Minibinder against an alpha/beta hydrolase from Brevibacillus borstelensis

Target, alpha/beta hydrolase (the sequence may be one domain of it): MLQDVQAVVRHVLADQPRKQLLFIGKSIGTLPIVSGFGESMLPSEASAILLTPLLNQEGFAESLLACKQNMYLVTGTADHYYHSETIEQIRDKHANIELDIVPNADHSLEIPFDTTVSLETLQQVFSGISRFTSDTLRSDNSR
Starting design, a 68-residue minibinder: RRRRDDDDRFFFFVIIVPLDGDTALLIFRIYSGGDDDDDRERERREERFLRLLIAFLRRHFARRRRRR

The two are predicted to dock like this:
């Protein structure tokens, strides 16, 4: 898996070696990102958006906290992968990870039985992601 | 947890989405190959979420470029 990810990265960067890479994963899809970043096997200049990551899994949390890349992490407090101890460690010592903690949202980032609030949640999450990308990614191609 | 990682059928996909001349998204999808209806529904919901996000980001970056 991780070797396949590295091959894709090499291919993308072969034509444009200075291209900015934004990695996006949700749930299990966050595993190759945090493993690759945490083991220094993916570019140090890349950024990531981690959606509903597996925070209460010890191996995952360990890899996540080893990452140095800028990342936007979205999790719901009603998600059973939510893990307050990992969240507090991030707040305390890992400024490279920006947190978007969504009250009462489940693993789908929805509030069950309340479609209106779930849509408002989606808008707020997307707005946070948009701001993160604007703050983190270059808008000037003078490179 | 670990017992299912290697023995279960999982499909790994990387989707490359150009946002502009300087930036590309790399989106990682992992699918179960099983017939469990709950897994398929969860995977469909995740796919819909990611498709909406991709469309949102494409519009966001297109608007930033069009200022010229």
């Amino acid at each position: 898996m991780l070797q396949d990810v590295q091959a894709v990265v090499r291919h993308v960067l072969a034509d444009q070696p200075r291209k900015q890479l934004l990695f996006i994963g949700k749930s299990i899809g966050t595993l190759p990102i945090v493993s690759g970043f945490g083991e220094s096997m993916l570019p140090s200049e890349a950024s990531a958006i981690l959606l509903t990551p597996l925070l209460n899994q010890e191996g995952f949390a360990e890899s996540l906290l080893a990452c140095k890349q800028n990342m936007y992490l979205v999790t719901g407090t009603a998600d059973h992968y939510y893990h307050s101890e990992t969240i507090e460690q991030i707040r305390d010592k890992h400024a490279n990870i920006e947190l978007d903690i969504v009250p009462n949202a489940d693993h789908s980032l929805e509030i069950p039985f309340d479609t209106t609030v779930s849509l408002e949640t989606l808008q707020q999450v997307f707005s946070g992601i948009s701001r993160f990308t604007s703050d983190t990614l270059r808008s000037d191609n003078s490179r | 947890r670990r017992r299912r990682d290697d023995d279960d059928r999982f499909f790994f996909f990387v989707i490359i989405v150009p946002l502009d001349g300087d930036t590309a998204l790399l989106i990682f999808r992992i699918y179960s190959g099983g017939d469990d209806d709950d897994d398929r529904e969860r995977e469909r919901r995740e796919e819909r979420f990611l498709r909406l996000l991709i469309a949102f980001l494409r519009r966001h970056f297109a608007r930033r470029r069009r200022r010229r």

The site on the target combines an N-terminal helix (V5, V8, V9, V12), an exposed strand (Q20 to K26), a short helix after it (I28 to I33) and a later helix (L122 to S134). It is largely greasy, with charge at K19, K26 and E110. In the starting design, binder strand 2 pairs with the target strand through backbone hydrogen bonds, strand 1 lies over the N-terminal helix, and helix 2 covers K26, F126 and their neighbors. The reported structures, gains, losses and neutral effects are all computational estimates, not measurements. The starting design is the first current lead, and every candidate is compared with the lead of its moment.

1. The first candidate makes three edits in binder strand 2: A to W at position 24, L to W at position 25 and F to E at position 28. Predicted binding is unchanged, and the current lead stays. A24 touches target K19 and pairs with Q20 and L22, but W24 has no steady contact. W25 trades L22 and I24 for V8, H11 and V12. E28 loses the greasy contacts of F28 (V5, F23, P32, I33) and its pairing with I24. The pose shifts, and new strand 1 contacts with I28, G29 and K26 may offset these losses.

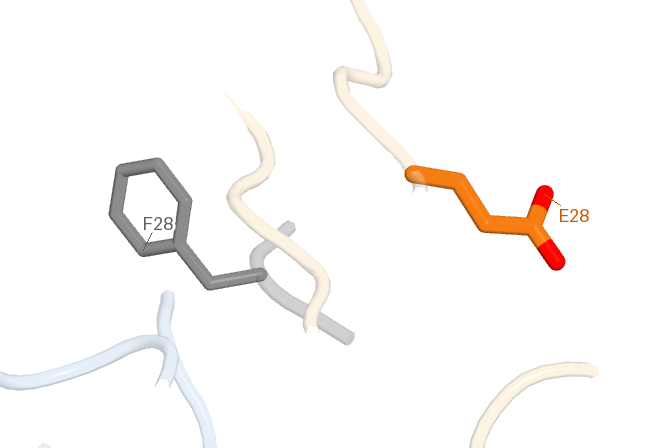
F to E at position 28, old side chain gray and new one orange, with the old binder laid onto the new pose and no target residue (blue) close enough to be drawn. These views use one predicted model apiece and draw its polar contacts as dashes; the text follows the consensus of the predictions, so the two can differ.

2. This candidate edits binder helix 2: R to M at position 45, L to I at position 53 and F to Y at position 56. Predicted binding is reduced, and the lead is kept. In the lead, R45 hydrogen-bonds to target S108 and forms a salt bridge with E110, L53 sits against I24, F126 and I129, and F56 covers F126 and S130. The model is not sure of the new pose, so its contacts cannot be read. One likely cost is that methionine has no charge to offer E110.

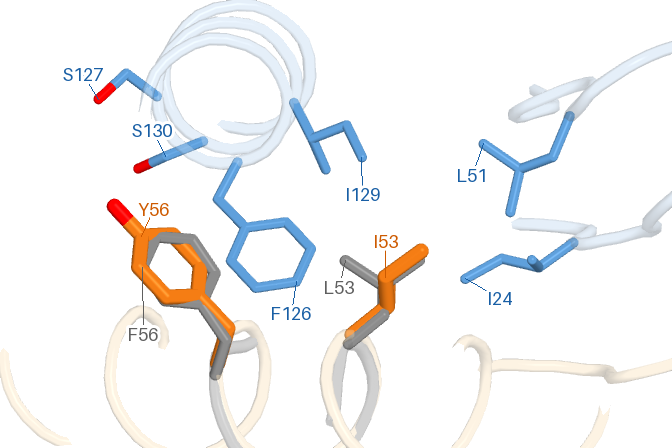
L to I at position 53 and F to Y at position 56, with target residues I24, F126, I129 and S130 among those drawn.

3. Here the edits are F to D at position 12 in strand 1, and L to V at position 26 and F to Y at position 28 in strand 2. Predicted binding is unchanged, and the lead is not replaced. D12 still touches target M1, and V26 keeps L21, F23 and the pairing with L22 and I24. Y28 gives up F23 and I33 but stays on V5 and P32, and its side chain hydrogen-bonds to the backbone of M1. The result fits an interface that survives mostly intact.

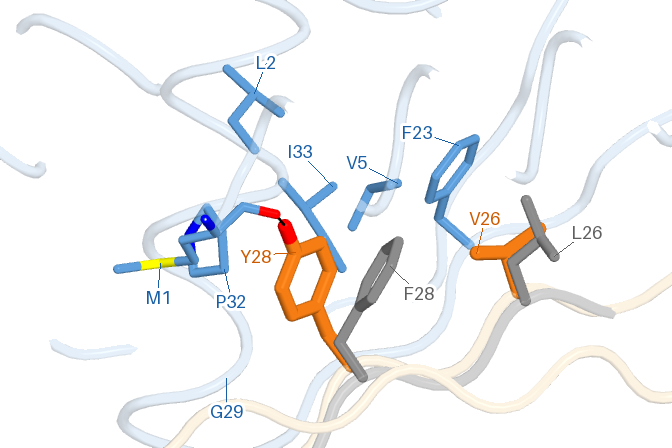
F to Y at position 28 and L to V at position 26, with target residues M1, V5, F23 and P32 among those drawn.

4. Three edits fall on helix 2: F to Y at position 49, L to K at position 57 and F to W at position 61. Predicted binding is reduced, and the lead carries on. F49 fills a pocket formed by target K26, L51, L109, L122 and F126, L57 lies loosely near I24, I129 and T133, and F61 covers T133 and L137. No reliable pose emerges for the new side chains. Placing a charged lysine near I24 and I129 is a plausible part of the problem.

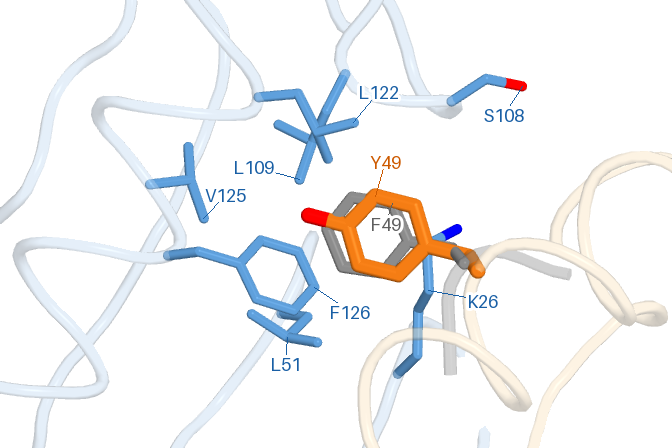
F to Y at position 49, with target residues K26, L51, L109, L122 and F126 among those drawn.

5. The edits are I to Q at position 16 in strand 1, F to V at position 28 in strand 2 and R to L at position 64 near the end of helix 2. Predicted binding is unchanged, so the lead remains. I16 rests on target V8 and V12, while Q16 only grazes V12. V28 keeps the pairing with I24 and contacts G29 and I33, losing V5, F23 and P32. At position 64 the contacts are loose before and after. The contacts alone do not show why these losses cost nothing.

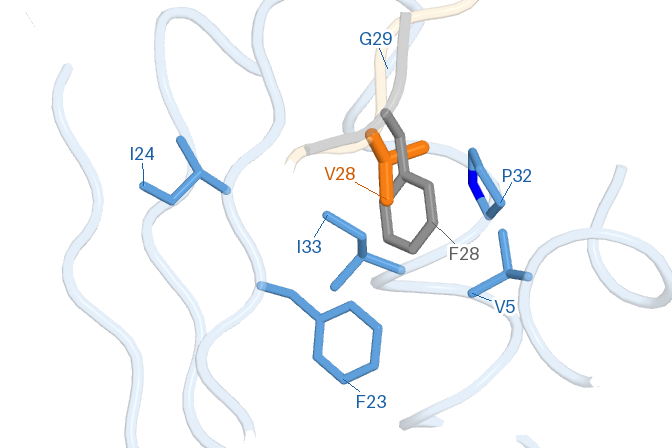
F to V at position 28, with target residues V5, F23, I24, P32 and I33 among those drawn.

6. This candidate takes F to V at position 12 in strand 1, with R to H at position 45 and F to V at position 49 in helix 2. Predicted binding is reduced, and the lead holds. V12 still meets target M1. H45 loses the firm hold on S108 and E110, and V49 retains only light contact with L122 and F126, away from K26, L51 and L109. Valine is probably too small to fill the space phenylalanine occupied.

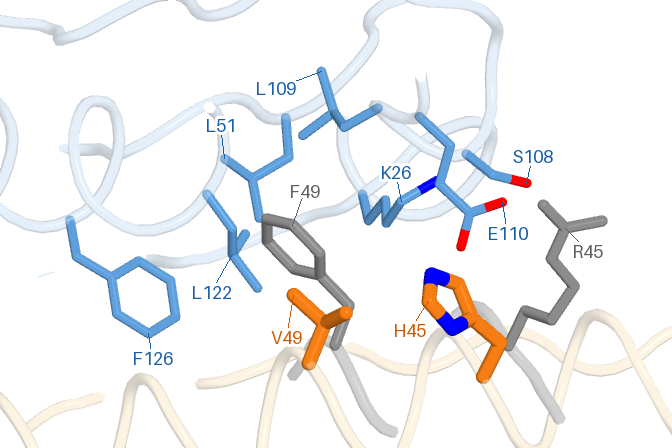
F to V at position 49 and R to H at position 45, with target residues K26, S108, E110, L122 and F126 among those drawn.

7. The edits are A to E at position 24 and L to F at position 26 in strand 2, and E to D at position 46 in helix 2. Predicted binding is improved, and this candidate becomes the current lead. E24 keeps its pairing with target Q20 and L22 and adds a salt bridge with K19. F26 moves from L21 to V8 and V9 while holding F23. D46 stays on K26 and now forms a salt bridge with it. Acids facing lysines likely help, though the three edits are not separated.

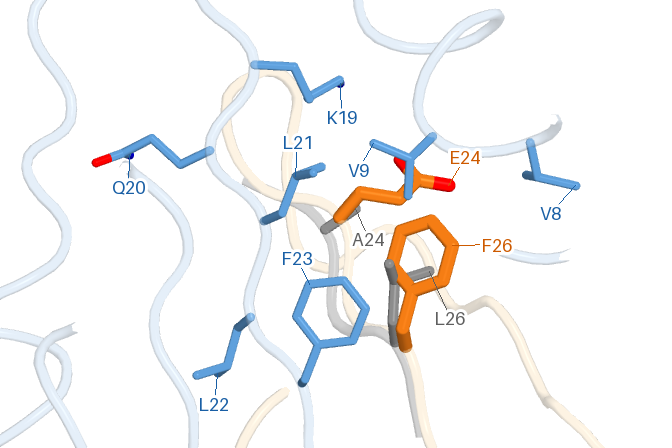
L to F at position 26 and A to E at position 24, with target residues V8, V9, K19 and F23 among those drawn.

8. Now the edits are R to Y at position 1 and D to S at position 5, both near the binder's N-terminus, and F to L at position 26 in strand 2. Predicted binding is reduced, and the lead is retained. Positions 1 and 5 have no steady target contact before or after. L26 returns to target L21 and F23, giving up V8 and V9. The smaller, non-aromatic side chain is the likeliest cause, since the other two edits touch nothing.

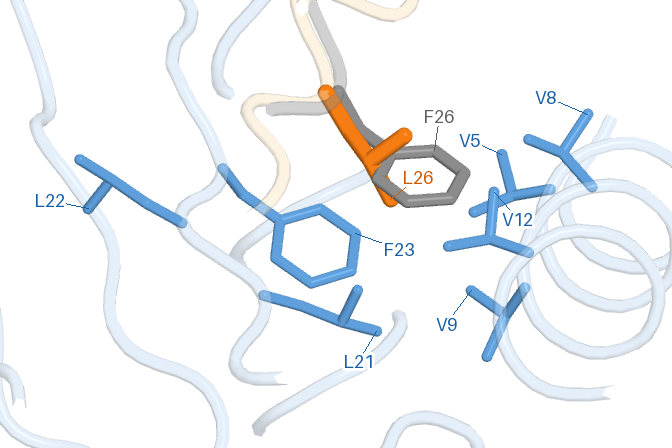
F to L at position 26, with target residues V8, V9, L21 and F23 among those drawn.

9. The edits are T to V at position 23 and F to I at position 26 in strand 2, and F to R at position 49 in helix 2. Predicted binding is strongly reduced, and the lead stands. T23 hydrogen-bonds to target Q20, F26 covers V8, V9 and F23, and F49 sits among L51, L109, L122 and F126. The new pose is too uncertain to read. A charged arginine in that greasy pocket is probably costly.

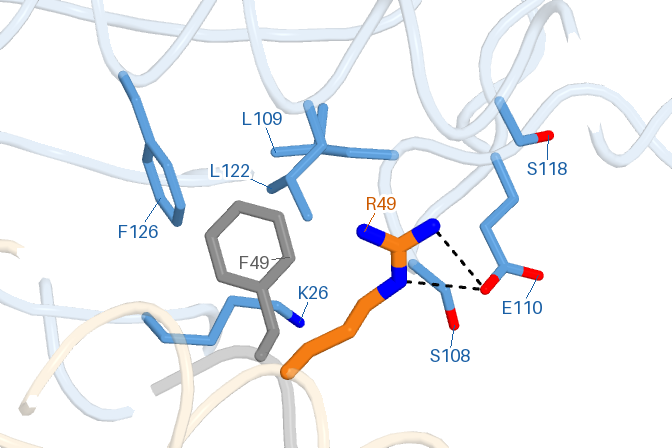
F to R at position 49, with target residues K26, L109, L122 and F126 among those drawn.

10. This one has F to I at position 28 in strand 2, and F to L at position 56 and F to N at position 61 in helix 2. Predicted binding is reduced, and the lead does not change. I28 keeps target V5, I33 and the pairing with I24 but leaves F23, G29 and P32. L56 holds F126 and drops S130, while N61 loses T133 and L137 altogether. Swapping a greasy ring for polar asparagine is a likely contributor.

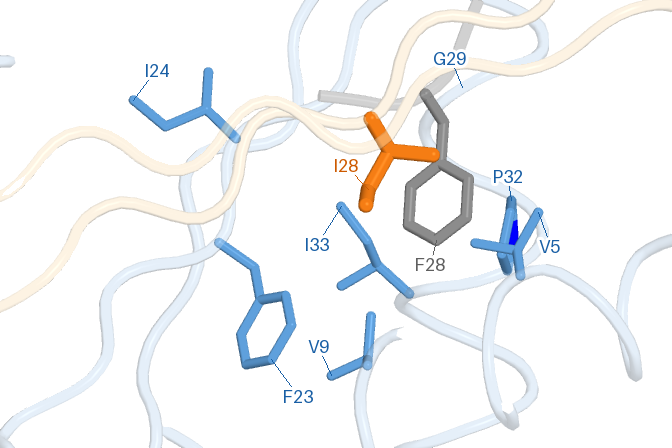
F to I at position 28, with target residues V5, F23, P32 and I33 among those drawn.

11. The edits are T to V at position 23 in strand 2, and F to L at position 49 and H to L at position 60 in helix 2. Predicted binding is reduced, and the lead is unaltered. V23 has no steady contact where T23 hydrogen-bonded to target Q20. L49 keeps K26 and F126 but not L51, L109 or L122. L60 swaps hydrogen bonds to S130 and S134 for contact with T133, in a different pose. Neither valine nor leucine has a side chain that can replace those hydrogen bonds.

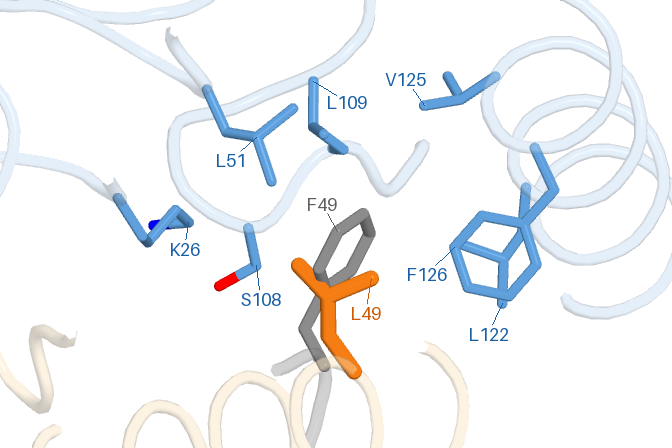
F to L at position 49, with target residues K26, L51, L109, L122 and F126 among those drawn.

12. Edits here are D to R at position 22 in the loop before strand 2, F to L at position 26 in that strand and H to L at position 60 in helix 2. Predicted binding is reduced, and the lead persists. R22 loses the backbone pairing with target Q20, L26 keeps only V8, and L60 again trades S130 and S134 for T133. The pose shifts, and the neighboring G21 and T23 lose their hydrogen bonds to K19 and Q20. Arginine brings positive charge near K19, which may contribute.

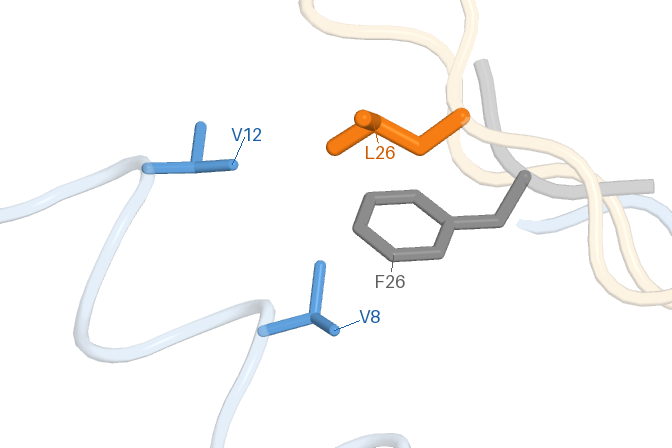
F to L at position 26, with the old binder laid onto the new pose and target residues V8 and V12 drawn.

13. The edits are D to W at position 22 in the loop, and D to T at position 46 and F to Y at position 61 in helix 2. Predicted binding is reduced, and the lead stays in place. W22 only brushes target Q16 and K19, without the pairing to Q20. T46 loses K26, and Y61 loses T133 and L137 as the pose shifts. Threonine has no charge with which to restore the salt bridge to K26.

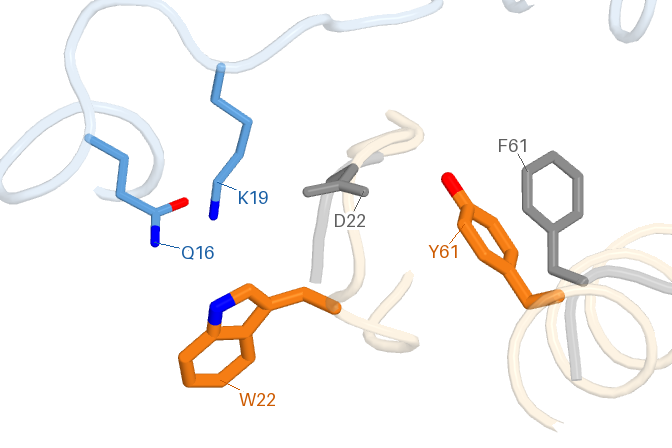
D to W at position 22 and F to Y at position 61, with the old binder laid onto the new pose and target residues Q16 and K19 drawn.

14. This candidate carries L to A at position 25 and I to F at position 30 in strand 2, and R to K at position 64 in helix 2. Predicted binding is improved, and it takes over as the current lead. A25 only grazes target L22 and I24, where L25 sat firmly. F30 keeps I28 and exchanges G29 for S27. K64 loses a hydrogen bond to the backbone of L137. The larger aromatic surface at position 30 may help, but the contacts do not clearly account for the gain.

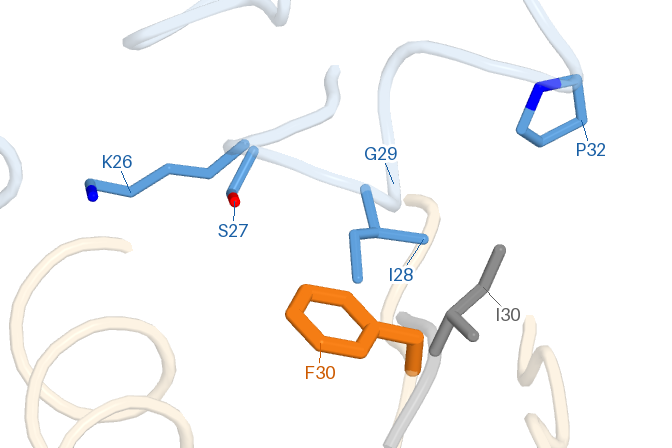
I to F at position 30, with target residues S27, I28 and G29 among those drawn.

15. The edits are D to R at position 22 in the loop, A to L at position 25 in strand 2 and K to Y at position 64 in helix 2. Predicted binding is reduced, and the lead is carried on. R22 and L25 have no steady target contact, while Y64 gains L137 and a hydrogen bond to N141. The pose shifts, and the hydrogen bonds from G21, D22 and T23 to K19 and Q20 disappear. Their loss probably outweighs the gain at position 64.

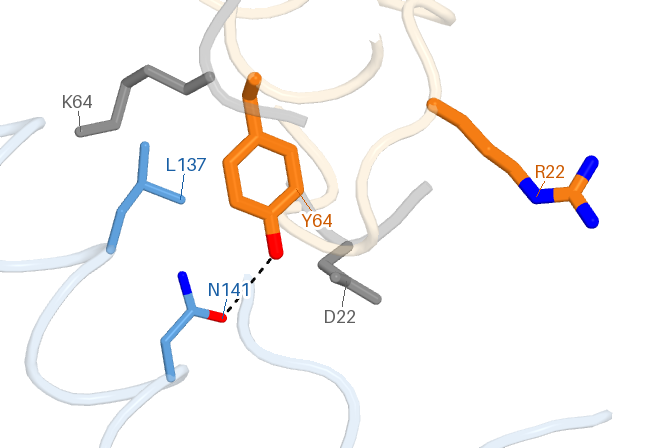
K to Y at position 64 and D to R at position 22, with the old binder laid onto the new pose and target residues L137 and N141 drawn.

16. Here the edits are R to F at position 3 in helix 1, and A to L at position 25 and F to L at position 26 in strand 2. Predicted binding is strongly reduced, and the lead is untouched. F3 gains target L31 and F60, and L25 reaches Q20 and L22. L26 leaves V5, V8, V9 and F23 for V12, K19 and L21, and pairs with Q20 and L22 instead of L22 and I24. The new greasy contacts evidently do not make up for the displaced strand.

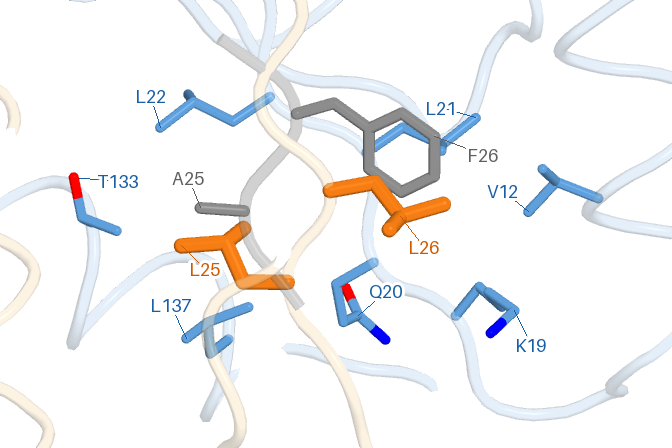
F to L at position 26 and A to L at position 25, with the old binder laid onto the new pose and target residues V12, K19, L21 and L22 among those drawn.

17. The edits are R to F at position 3 in helix 1, D to R at position 22 in the loop and F to L at position 49 in helix 2. Predicted binding is strongly reduced, and the lead is not displaced. Neither F3 nor R22 has steady target contact, and the pairing with Q20 is lost. L49 keeps L122 and F126 but not K26, L51 or L109. The pose shifts, and leucine's smaller side chain likely fills the pocket less well.

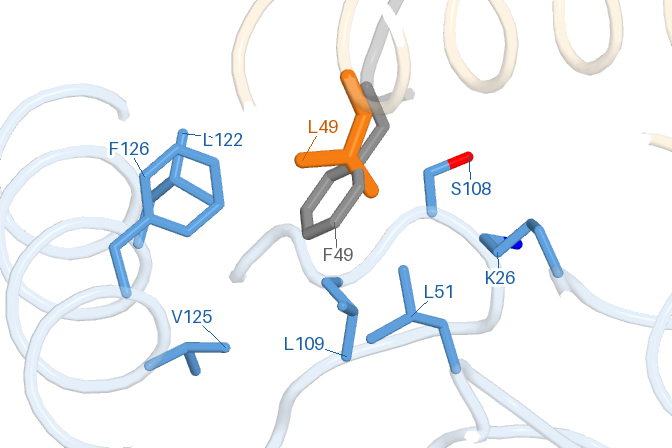
F to L at position 49, with target residues K26, L51, L109, L122 and F126 among those drawn.

The overall best is candidate 14, which carries A24E, L25A, L26F, I30F, E46D and R64K. Its predicted binding is strongly improved over the starting design, and the model is confident of its interface.

Final design: RRRRDDDDRFFFFVIIVPLDGDTEAFIFRFYSGGDDDDDRERERRDERFLRLLIAFLRRHFARKRRRR

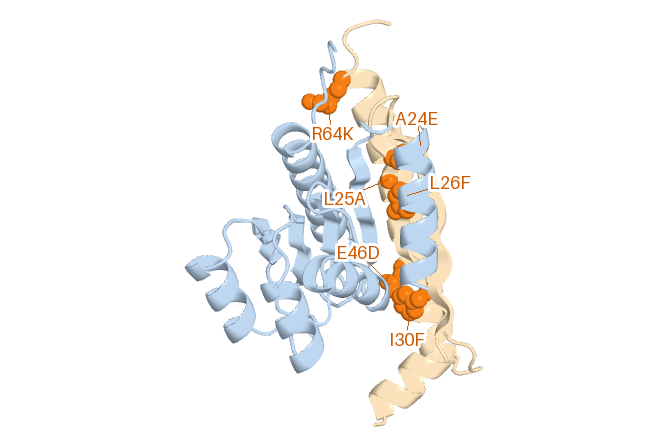
The whole final complex, target pale blue and binder pale orange, with the side chains that differ from the start as orange spheres.

What this target wants from a binder

The predictions favor a strand that pairs with target Q20, L22 and I24, led in by a loop that keeps its hydrogen bonds to K19 and Q20. Every candidate replacing D22 loses that pairing and scores lower in predicted binding, though always alongside other edits. T23 is best left able to hydrogen-bond to Q20.

Phenylalanine looks best at position 26, against V8, V9 and F23. Going back to leucine is predicted to hurt each time, most tellingly when the accompanying edits touch nothing. Position 49 also favors phenylalanine, among K26, L51, L109, L122 and F126: tyrosine, valine, leucine and arginine all appear in weaker predicted binders, but never alone. F56, H60 and F61 look worth keeping on the same mixed evidence. Position 28 is more forgiving, since glutamate, tyrosine and valine each appear in candidates with unchanged predicted binding.

Acids suit positions 24 and 46, facing K19 and K26, while a basic residue at position 45 can answer E110. Alanine at position 25 and phenylalanine at position 30 belong to an improved set, but their separate shares are unknown. The predictions advise against arginine at position 22, charge in the pocket around position 49, and phenylalanine at position 3, whose two trials both come with other disruptive edits.